Designing a Minibinder Against a Paenibacillus C40 Peptidase, One Replacement at a Time

The target is a C40 family peptidase from Paenibacillus, and the binder is a 66-residue minibinder built from three helices. Every structure and every outcome below was computed, not measured, so each binding effect is best read as a model's prediction.

Target sequence: MTTRIGKTLLSIGICSTVALSGSILSDASVMKAEAAYSTSVANKVIQTGKKYIGTPYVFGAKTGRTSAFDCSSFTQYIFKKNGIKLPRSSRQQSKVGTKVSKTKLLPGDLIFSDTNRDGVINHVSVYLGNNKIIHTYKKGVGVTISNFKGSAWDKTFVTARRVIR

Starting design: QKLTDDEYADMQEQMDRFLEARARRKGGRSRRADERIDAMLEEMGQYDDDQFYQKFQQLMRLARQQ

Modelled complex:
């Protein structure tokens, strides 16, 4: 049932239906396009991110740079490599896509934290599934995988966003 | 001494505010200033924590002058 039964799904599209090319994995019934989630794109984003484990942390690292990242330039880069544009700062990124509850995180969801609890989002990470996140957060550590539940980023969680379709 | 987690968070917030403001500017002469600031950020990776905070403050002062 993964092909275009009735073709309604495909006839929908001009440029907007280009997003369909990647992704209806689901053996479920027809889904609304705004609710679709592509496991394939999520896996590609995550694999792109894993290629940079160990890359140094630099505050304000330039967009597109791969020799160093800050938290939000890392997410910006790995999503852009996979066709998803994100704005530069973690605060701006926290406003894109669809809000996701902490209990319904899927791999590739963006997680936003306020690690000094001053009411300002200052960190973004990417959920990997299995209680893991990939991110970069301080000089000397670089891009790394961390446990999420019980971590500072869980304890200071503000919101999560799904931008993968 | 080592930078605390709160100091890291505050510096990231200051940097984010600067980057948000930079992204809103619609051209003009900012490209050369941006390149200069980016070079300073790259250089900061080699400073120890004592020097890092001082250099970060210098960077933010320069950025406000742009």

In the starting model, the binder's first helix covered most of the site. Its Y8, M11, Q12 and M15 gathered around the target's F59, while E13 faced the target's N116 and N122, close to the acidic D114 and D118. Further along, E20 paired with the target's R91. The second helix added L41 against the target's G60 and E42 against its R65. Y47, in a loop, and F52, on the third helix, both met the target's K139. Each mutant below carried one replacement and was compared with the best design so far, the baseline.

1. The replacement was E to Q at position 13, on the first helix, and it was predicted to compromise affinity for the target, so the starting design remained the baseline. E13 had hydrogen-bonded to the target's N116 and N122. Q13 hydrogen-bonded to D118 instead, while still touching V120 and N122. Removing a negative charge near two target acids sounds helpful, but losing the asparagine bonds probably cost more.

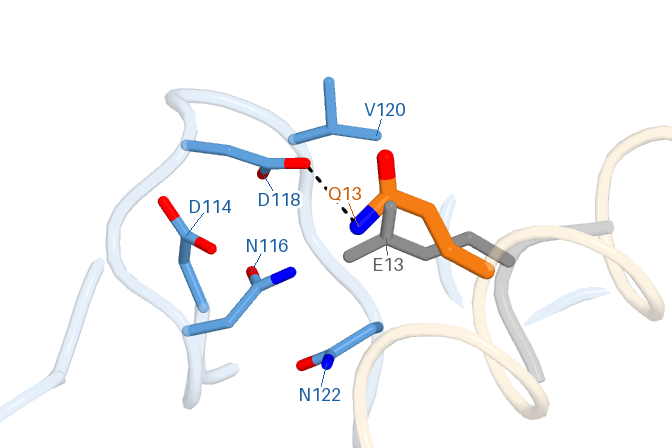
E to Q at position 13 (old side chain gray, new one orange, target residues blue), with the target's D114, N116, D118, V120 and N122. In every panel, a dashed line is a polar contact in that particular model; a bond that most other predictions lack is treated as absent in the text.

2. Next, L became F at position 41, on the second helix, and the predicted outcome for binding was an improvement. This mutant became the new baseline. L41 had rested against the target's G60, whereas F41 made only light contact with V58 and F59. Nearby, the backbone of G45 gained a hydrogen bond to the target's K139. The larger aromatic ring may suit this nonpolar patch, though such slight contacts don't fully explain the gain.

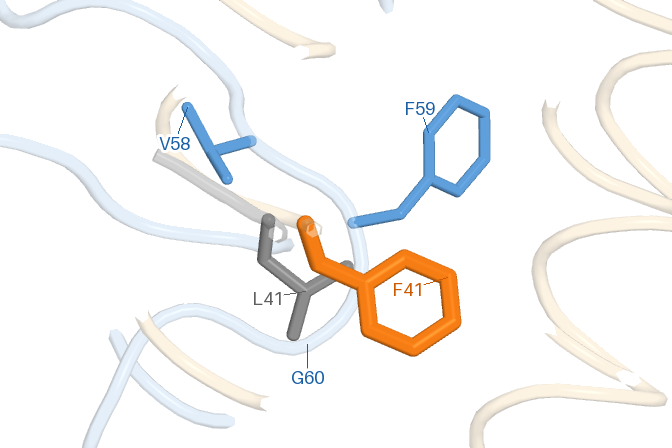
L to F at position 41, with the target's V58, F59 and G60.

3. The mutant with L to W at position 19, on the first helix, was predicted to engage the target far less strongly than the baseline did, and it was dropped. L19 had packed against the target's R88. With W19 the model could not place the binder confidently, so its new contacts can't be read. Tryptophan's extra bulk was probably too much for this spot.

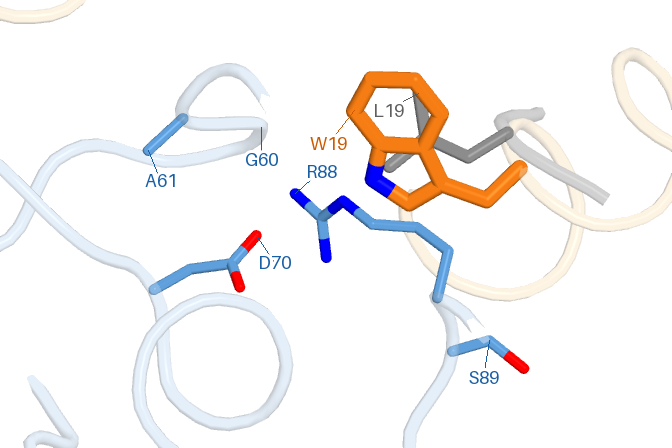
L to W at position 19, with the target's G60, A61, D70, R88 and S89.

4. The mutant with E to M at position 20, also on the first helix, should bind the target much less tightly than the baseline, according to the prediction, so the baseline stood. E20 had formed a salt bridge with the target's R91 and a hydrogen bond to S89, and had packed against Q92. No reliable placement emerged for M20. Methionine has no charge to offer R91, which likely explains much of the loss.

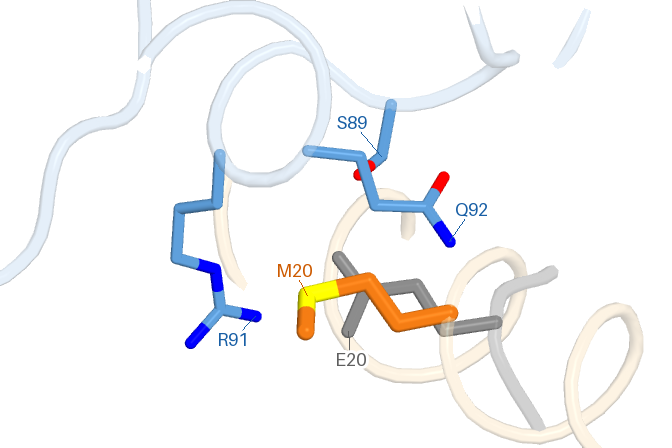
E to M at position 20, with the target's S89, R91 and Q92.

5. With Q to K at position 12, in the middle of the first helix's contact face, predicted binding was sharply down from the baseline, which was kept. Q12 had hydrogen-bonded to the target's Y57 and packed against F59 and C71. The modelled complex lost its confident arrangement with K12. Lysine lacks glutamine's amide and brings a positive charge, a poor swap here by inference.

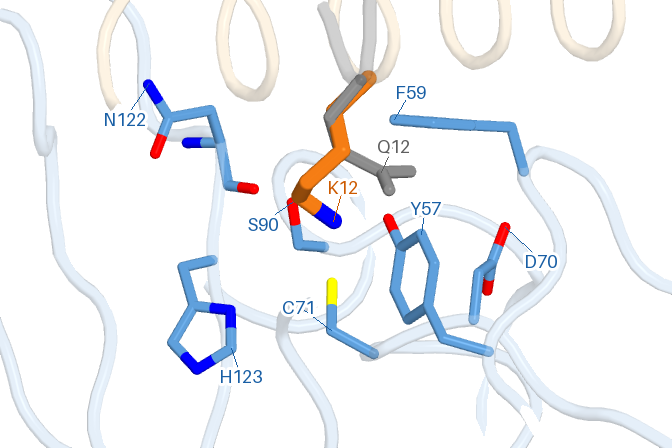
Q to K at position 12, laid onto the earlier design's pose, with the target's Y57, F59, D70, C71, S90, N122 and H123.

6. This mutant carried E to R at position 13, and its predicted class was strongly affinity-reducing; the baseline was unchanged. R13 did form a salt bridge with the target's D118, but E13's hydrogen bonds to N116 and N122 disappeared. Neighboring Q12 also let go of Y57 and C71 and bonded to N122 instead. The new charge pair apparently did not make up for these losses.

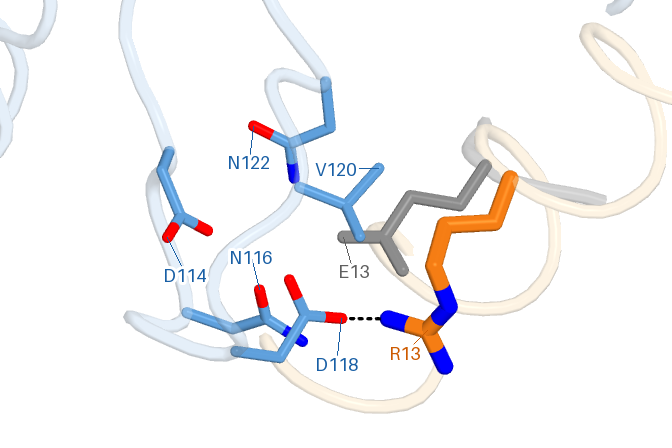
E to R at position 13, with the target's D114, N116, D118, V120 and N122.

7. Replacing E with I at position 20 was predicted to compromise affinity for the target severely, leaving the baseline in place. The original side chain had joined the target's R91 by a salt bridge and S89 by a hydrogen bond. I20 can do neither with its hydrocarbon side chain, and the model found no dependable pose. The missing polar partner is the likeliest reason.

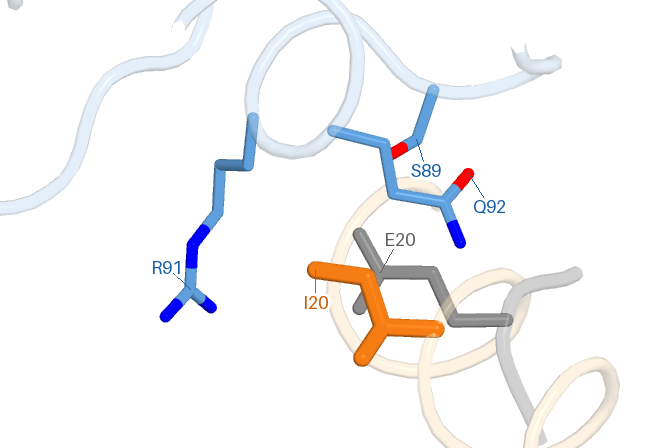
E to I at position 20, with the target's S89, R91 and Q92.

8. A change from Y to F was made at position 8, near the start of the first helix. The predicted outcome for binding was a decline, and the baseline stayed. Y8's side chain had hydrogen-bonded to the backbone of the target's K139. F8 still packed against F59, K138 and K139, and added Y57 and Y137, but it has no hydroxyl to make that bond. Q12 also turned from Y57 to N122, and E13 lost its bond to N122. The missing hydroxyl probably mattered more than the added packing.

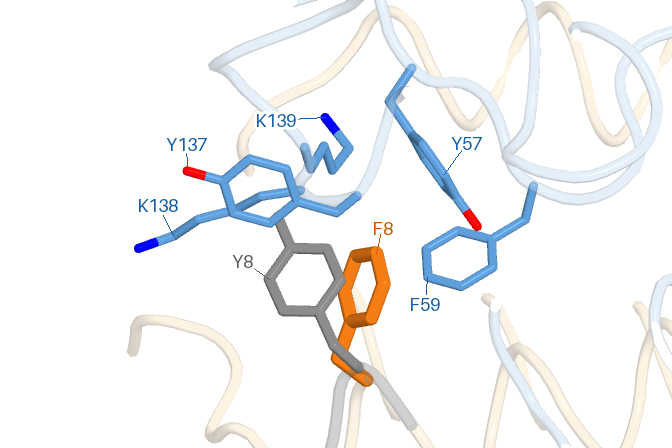
Y to F at position 8, with the target's Y57, F59, Y137, K138 and K139.

9. The mutant with A to I at position 9, on the first helix, was predicted to engage the target far less strongly than the baseline did, and was not kept. A9 had sat against the target's N116. I9 left the complex without a trustworthy pose. The likely problem is size: a small side chain gave way to a branched, bulkier one.

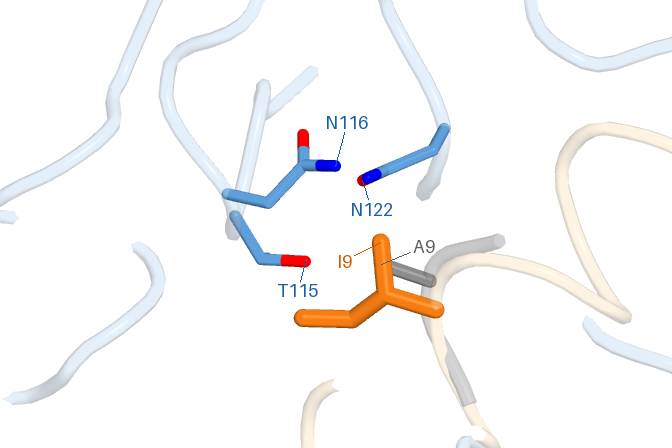
A to I at position 9, with the target's T115, N116 and N122.

10. The mutant with Q to I at position 12 should, by prediction, bind the target much less tightly than the baseline, which carried on unchanged. Q12 had combined a hydrogen bond to the target's Y57 with packing on F59 and C71. Isoleucine could in principle pack, but it has no amide for hydrogen bonding, and the model settled on no clear arrangement.

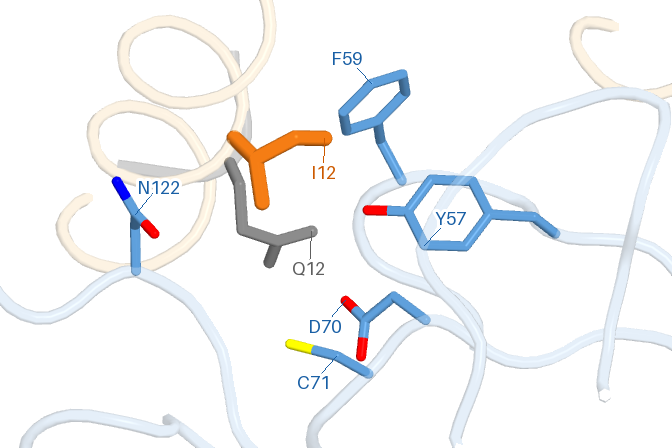
Q to I at position 12, laid onto the earlier design's pose, with the target's Y57, F59, D70, C71 and N122.

11. With E to W at position 20, predicted binding was well down from the baseline, so the glutamate was retained. W20 is large and aromatic, but it carries no negative charge to replace the salt bridge with the target's R91. Its position in the complex could not be modelled with confidence. The lost charge is again the simplest inference.

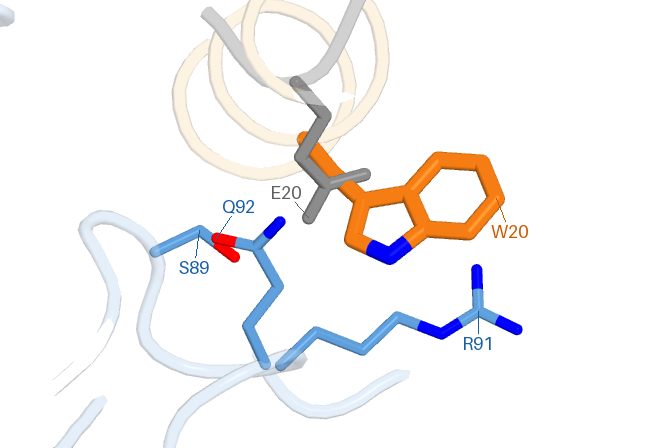
E to W at position 20, with the target's S89, R91 and Q92.

12. This mutant had Q to W at position 12, and the prediction classed it as strongly affinity-reducing. The baseline kept its glutamine, with its bond to the target's Y57 and its packing on F59 and C71. W12 gave no firm pose. Tryptophan is far bulkier than glutamine and lacks its amide, so it was probably a poor fit in this mixed polar and nonpolar spot.

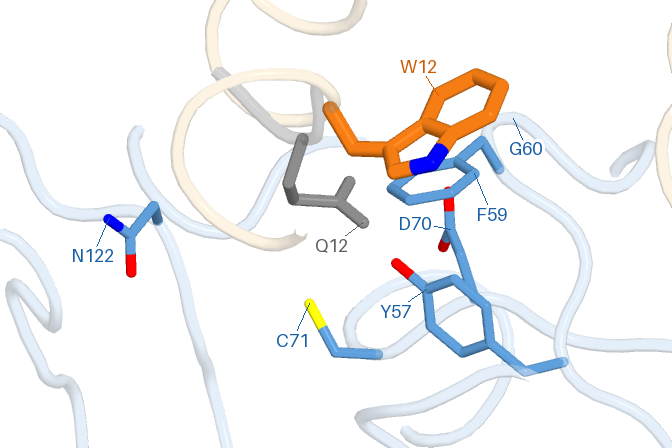
Q to W at position 12, laid onto the earlier design's pose, with the target's Y57, F59, G60, D70, C71 and N122.

13. Trimming L to A at position 19 was predicted to compromise affinity for the target by a large margin, and the baseline was retained. L19 had packed against the target's R88. A19 has much less side chain to reach it, and the modelled pose became unreliable. Lost nonpolar surface is the probable cause.

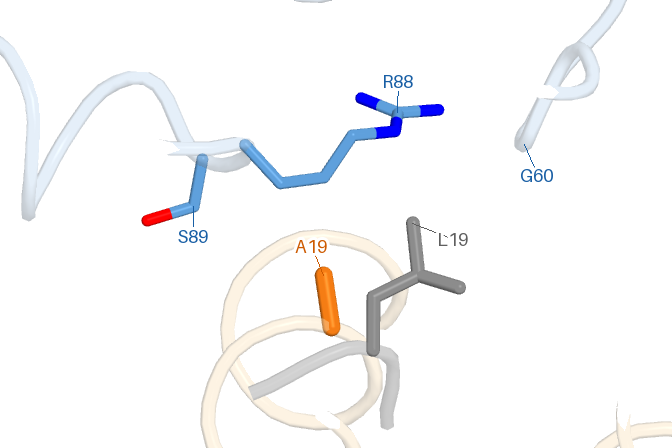
L to A at position 19, with the target's G60, R88 and S89.

14. At position 5, near the start of the first helix, D was changed to L, and the predicted outcome for binding was an improvement. This mutant became the new baseline. In the previous baseline D5 had no steady contact with the target, and neither did L5. Elsewhere, the binder's D49 gained a salt bridge with the target's K139, while G45 lost its backbone hydrogen bond to that lysine. These mixed shifts don't clearly account for the gain.

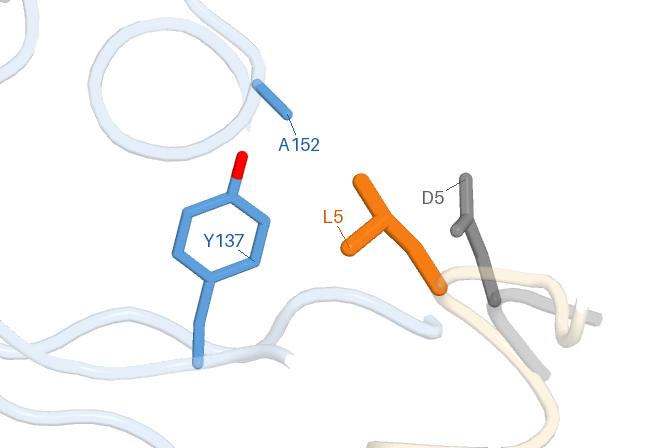
D to L at position 5, with the target's Y137 and A152.

15. The mutant with Q to H at position 14, on the first helix, was predicted to engage the target far less strongly than the baseline did, and the baseline held. Neither Q14 nor H14 made steady contact with the target, so the contacts offer no explanation for so large a drop.

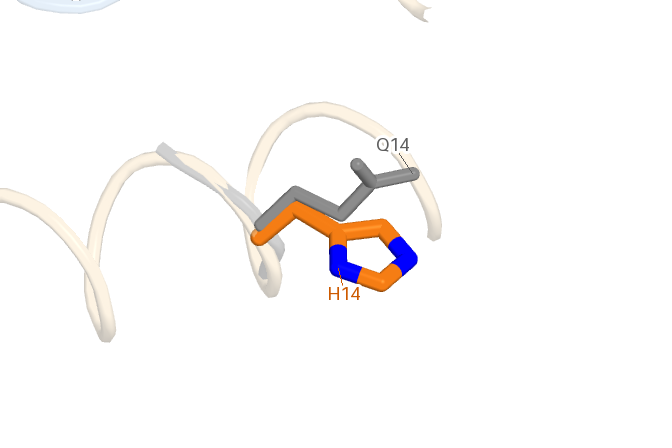
Q to H at position 14, with no target residue close enough to be drawn.

16. The mutant with A to D at position 9 should bind the target much less tightly than the baseline, as modelled, so alanine stayed. A9 had packed against the target's N116, and D9 left no confident placement. Aspartate is larger than alanine and charged, and either feature could be unwelcome at this close contact.

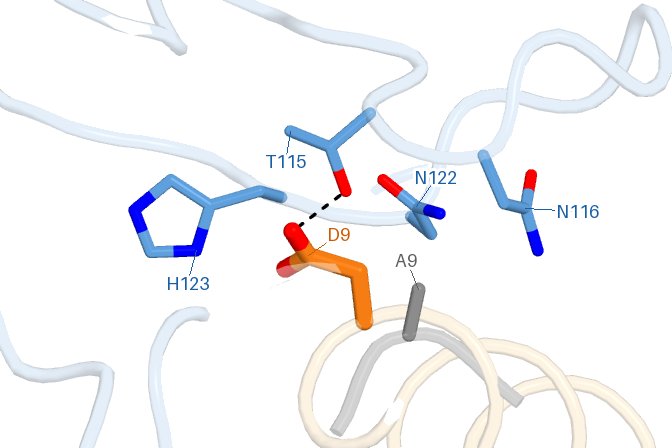
A to D at position 9, with the target's T115, N116, N122 and H123.

17. With G to A at position 45, on the second helix, predicted binding was far down from the baseline, which kept its glycine. G45 had no steady contact in that baseline, while A45 lightly touched the target's Y57, V58 and K139. Even one added methyl may crowd this spot, though the contacts alone don't prove it.

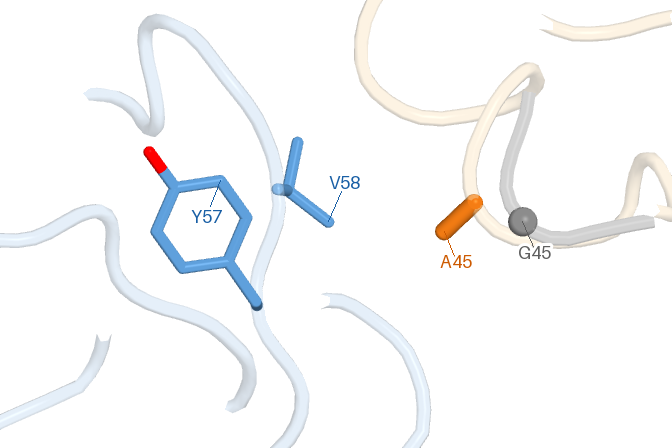
G to A at position 45, with the target's Y57 and V58.

18. This mutant carried E to D at position 42, on the second helix, and its predicted class was affinity-neutral. It was not carried forward, so the baseline stood. Both E42 and D42 formed a salt bridge with the target's R65. Keeping the negative charge was probably what mattered, with the shorter side chain still able to reach.

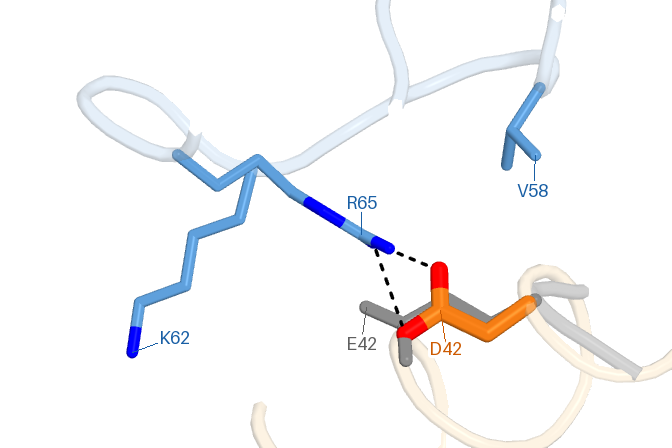
E to D at position 42, with the target's V58, K62 and R65.

The overall best was therefore the starting design with L41F and D5L together, predicted to bind far better than the start.

Final design: QKLTLDEYADMQEQMDRFLEARARRKGGRSRRADERIDAMFEEMGQYDDDQFYQKFQQLMRLARQQ

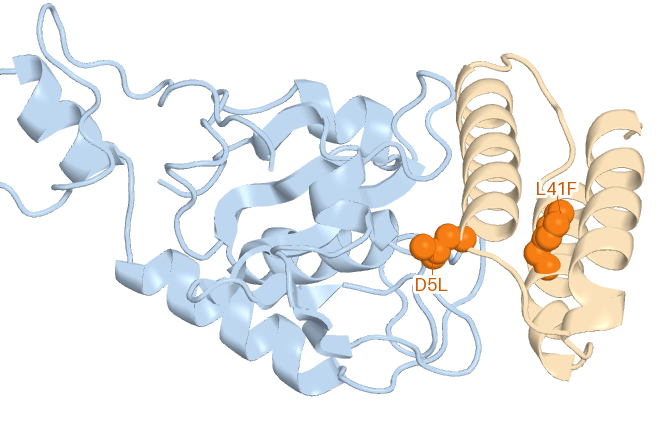
The whole final complex, target pale blue and binder pale orange, with the side chains that differ from the start as orange spheres.

What does this target want from a binder? The predictions favor a first helix that carries most of the interface. Position 20 wants a glutamate for the target's R91 and S89; the uncharged replacements tried there all fell far behind. Position 13 also favors glutamate, despite the nearby target acids, apparently for its bonds to N116 and N122. Position 12 favors glutamine, whose amide meets Y57 beside F59 and C71, and position 8 favors a tyrosine that keeps its hydroxyl.

Size matters too. Position 9 favors small alanine, and position 19 favors leucine over both a larger and a smaller side chain. On the second helix, position 41 favors phenylalanine over leucine, position 42 accepts either acid opposite R65, and position 45 favors glycine over alanine. Leucine at position 5 and glutamine at position 14 are also favored over the one alternative tried at each, for reasons the contacts leave open. The things to avoid are uncharged side chains facing R91, added bulk beside N116, and the assumption that a new contact or salt bridge will repay the loss of an established hydrogen bond.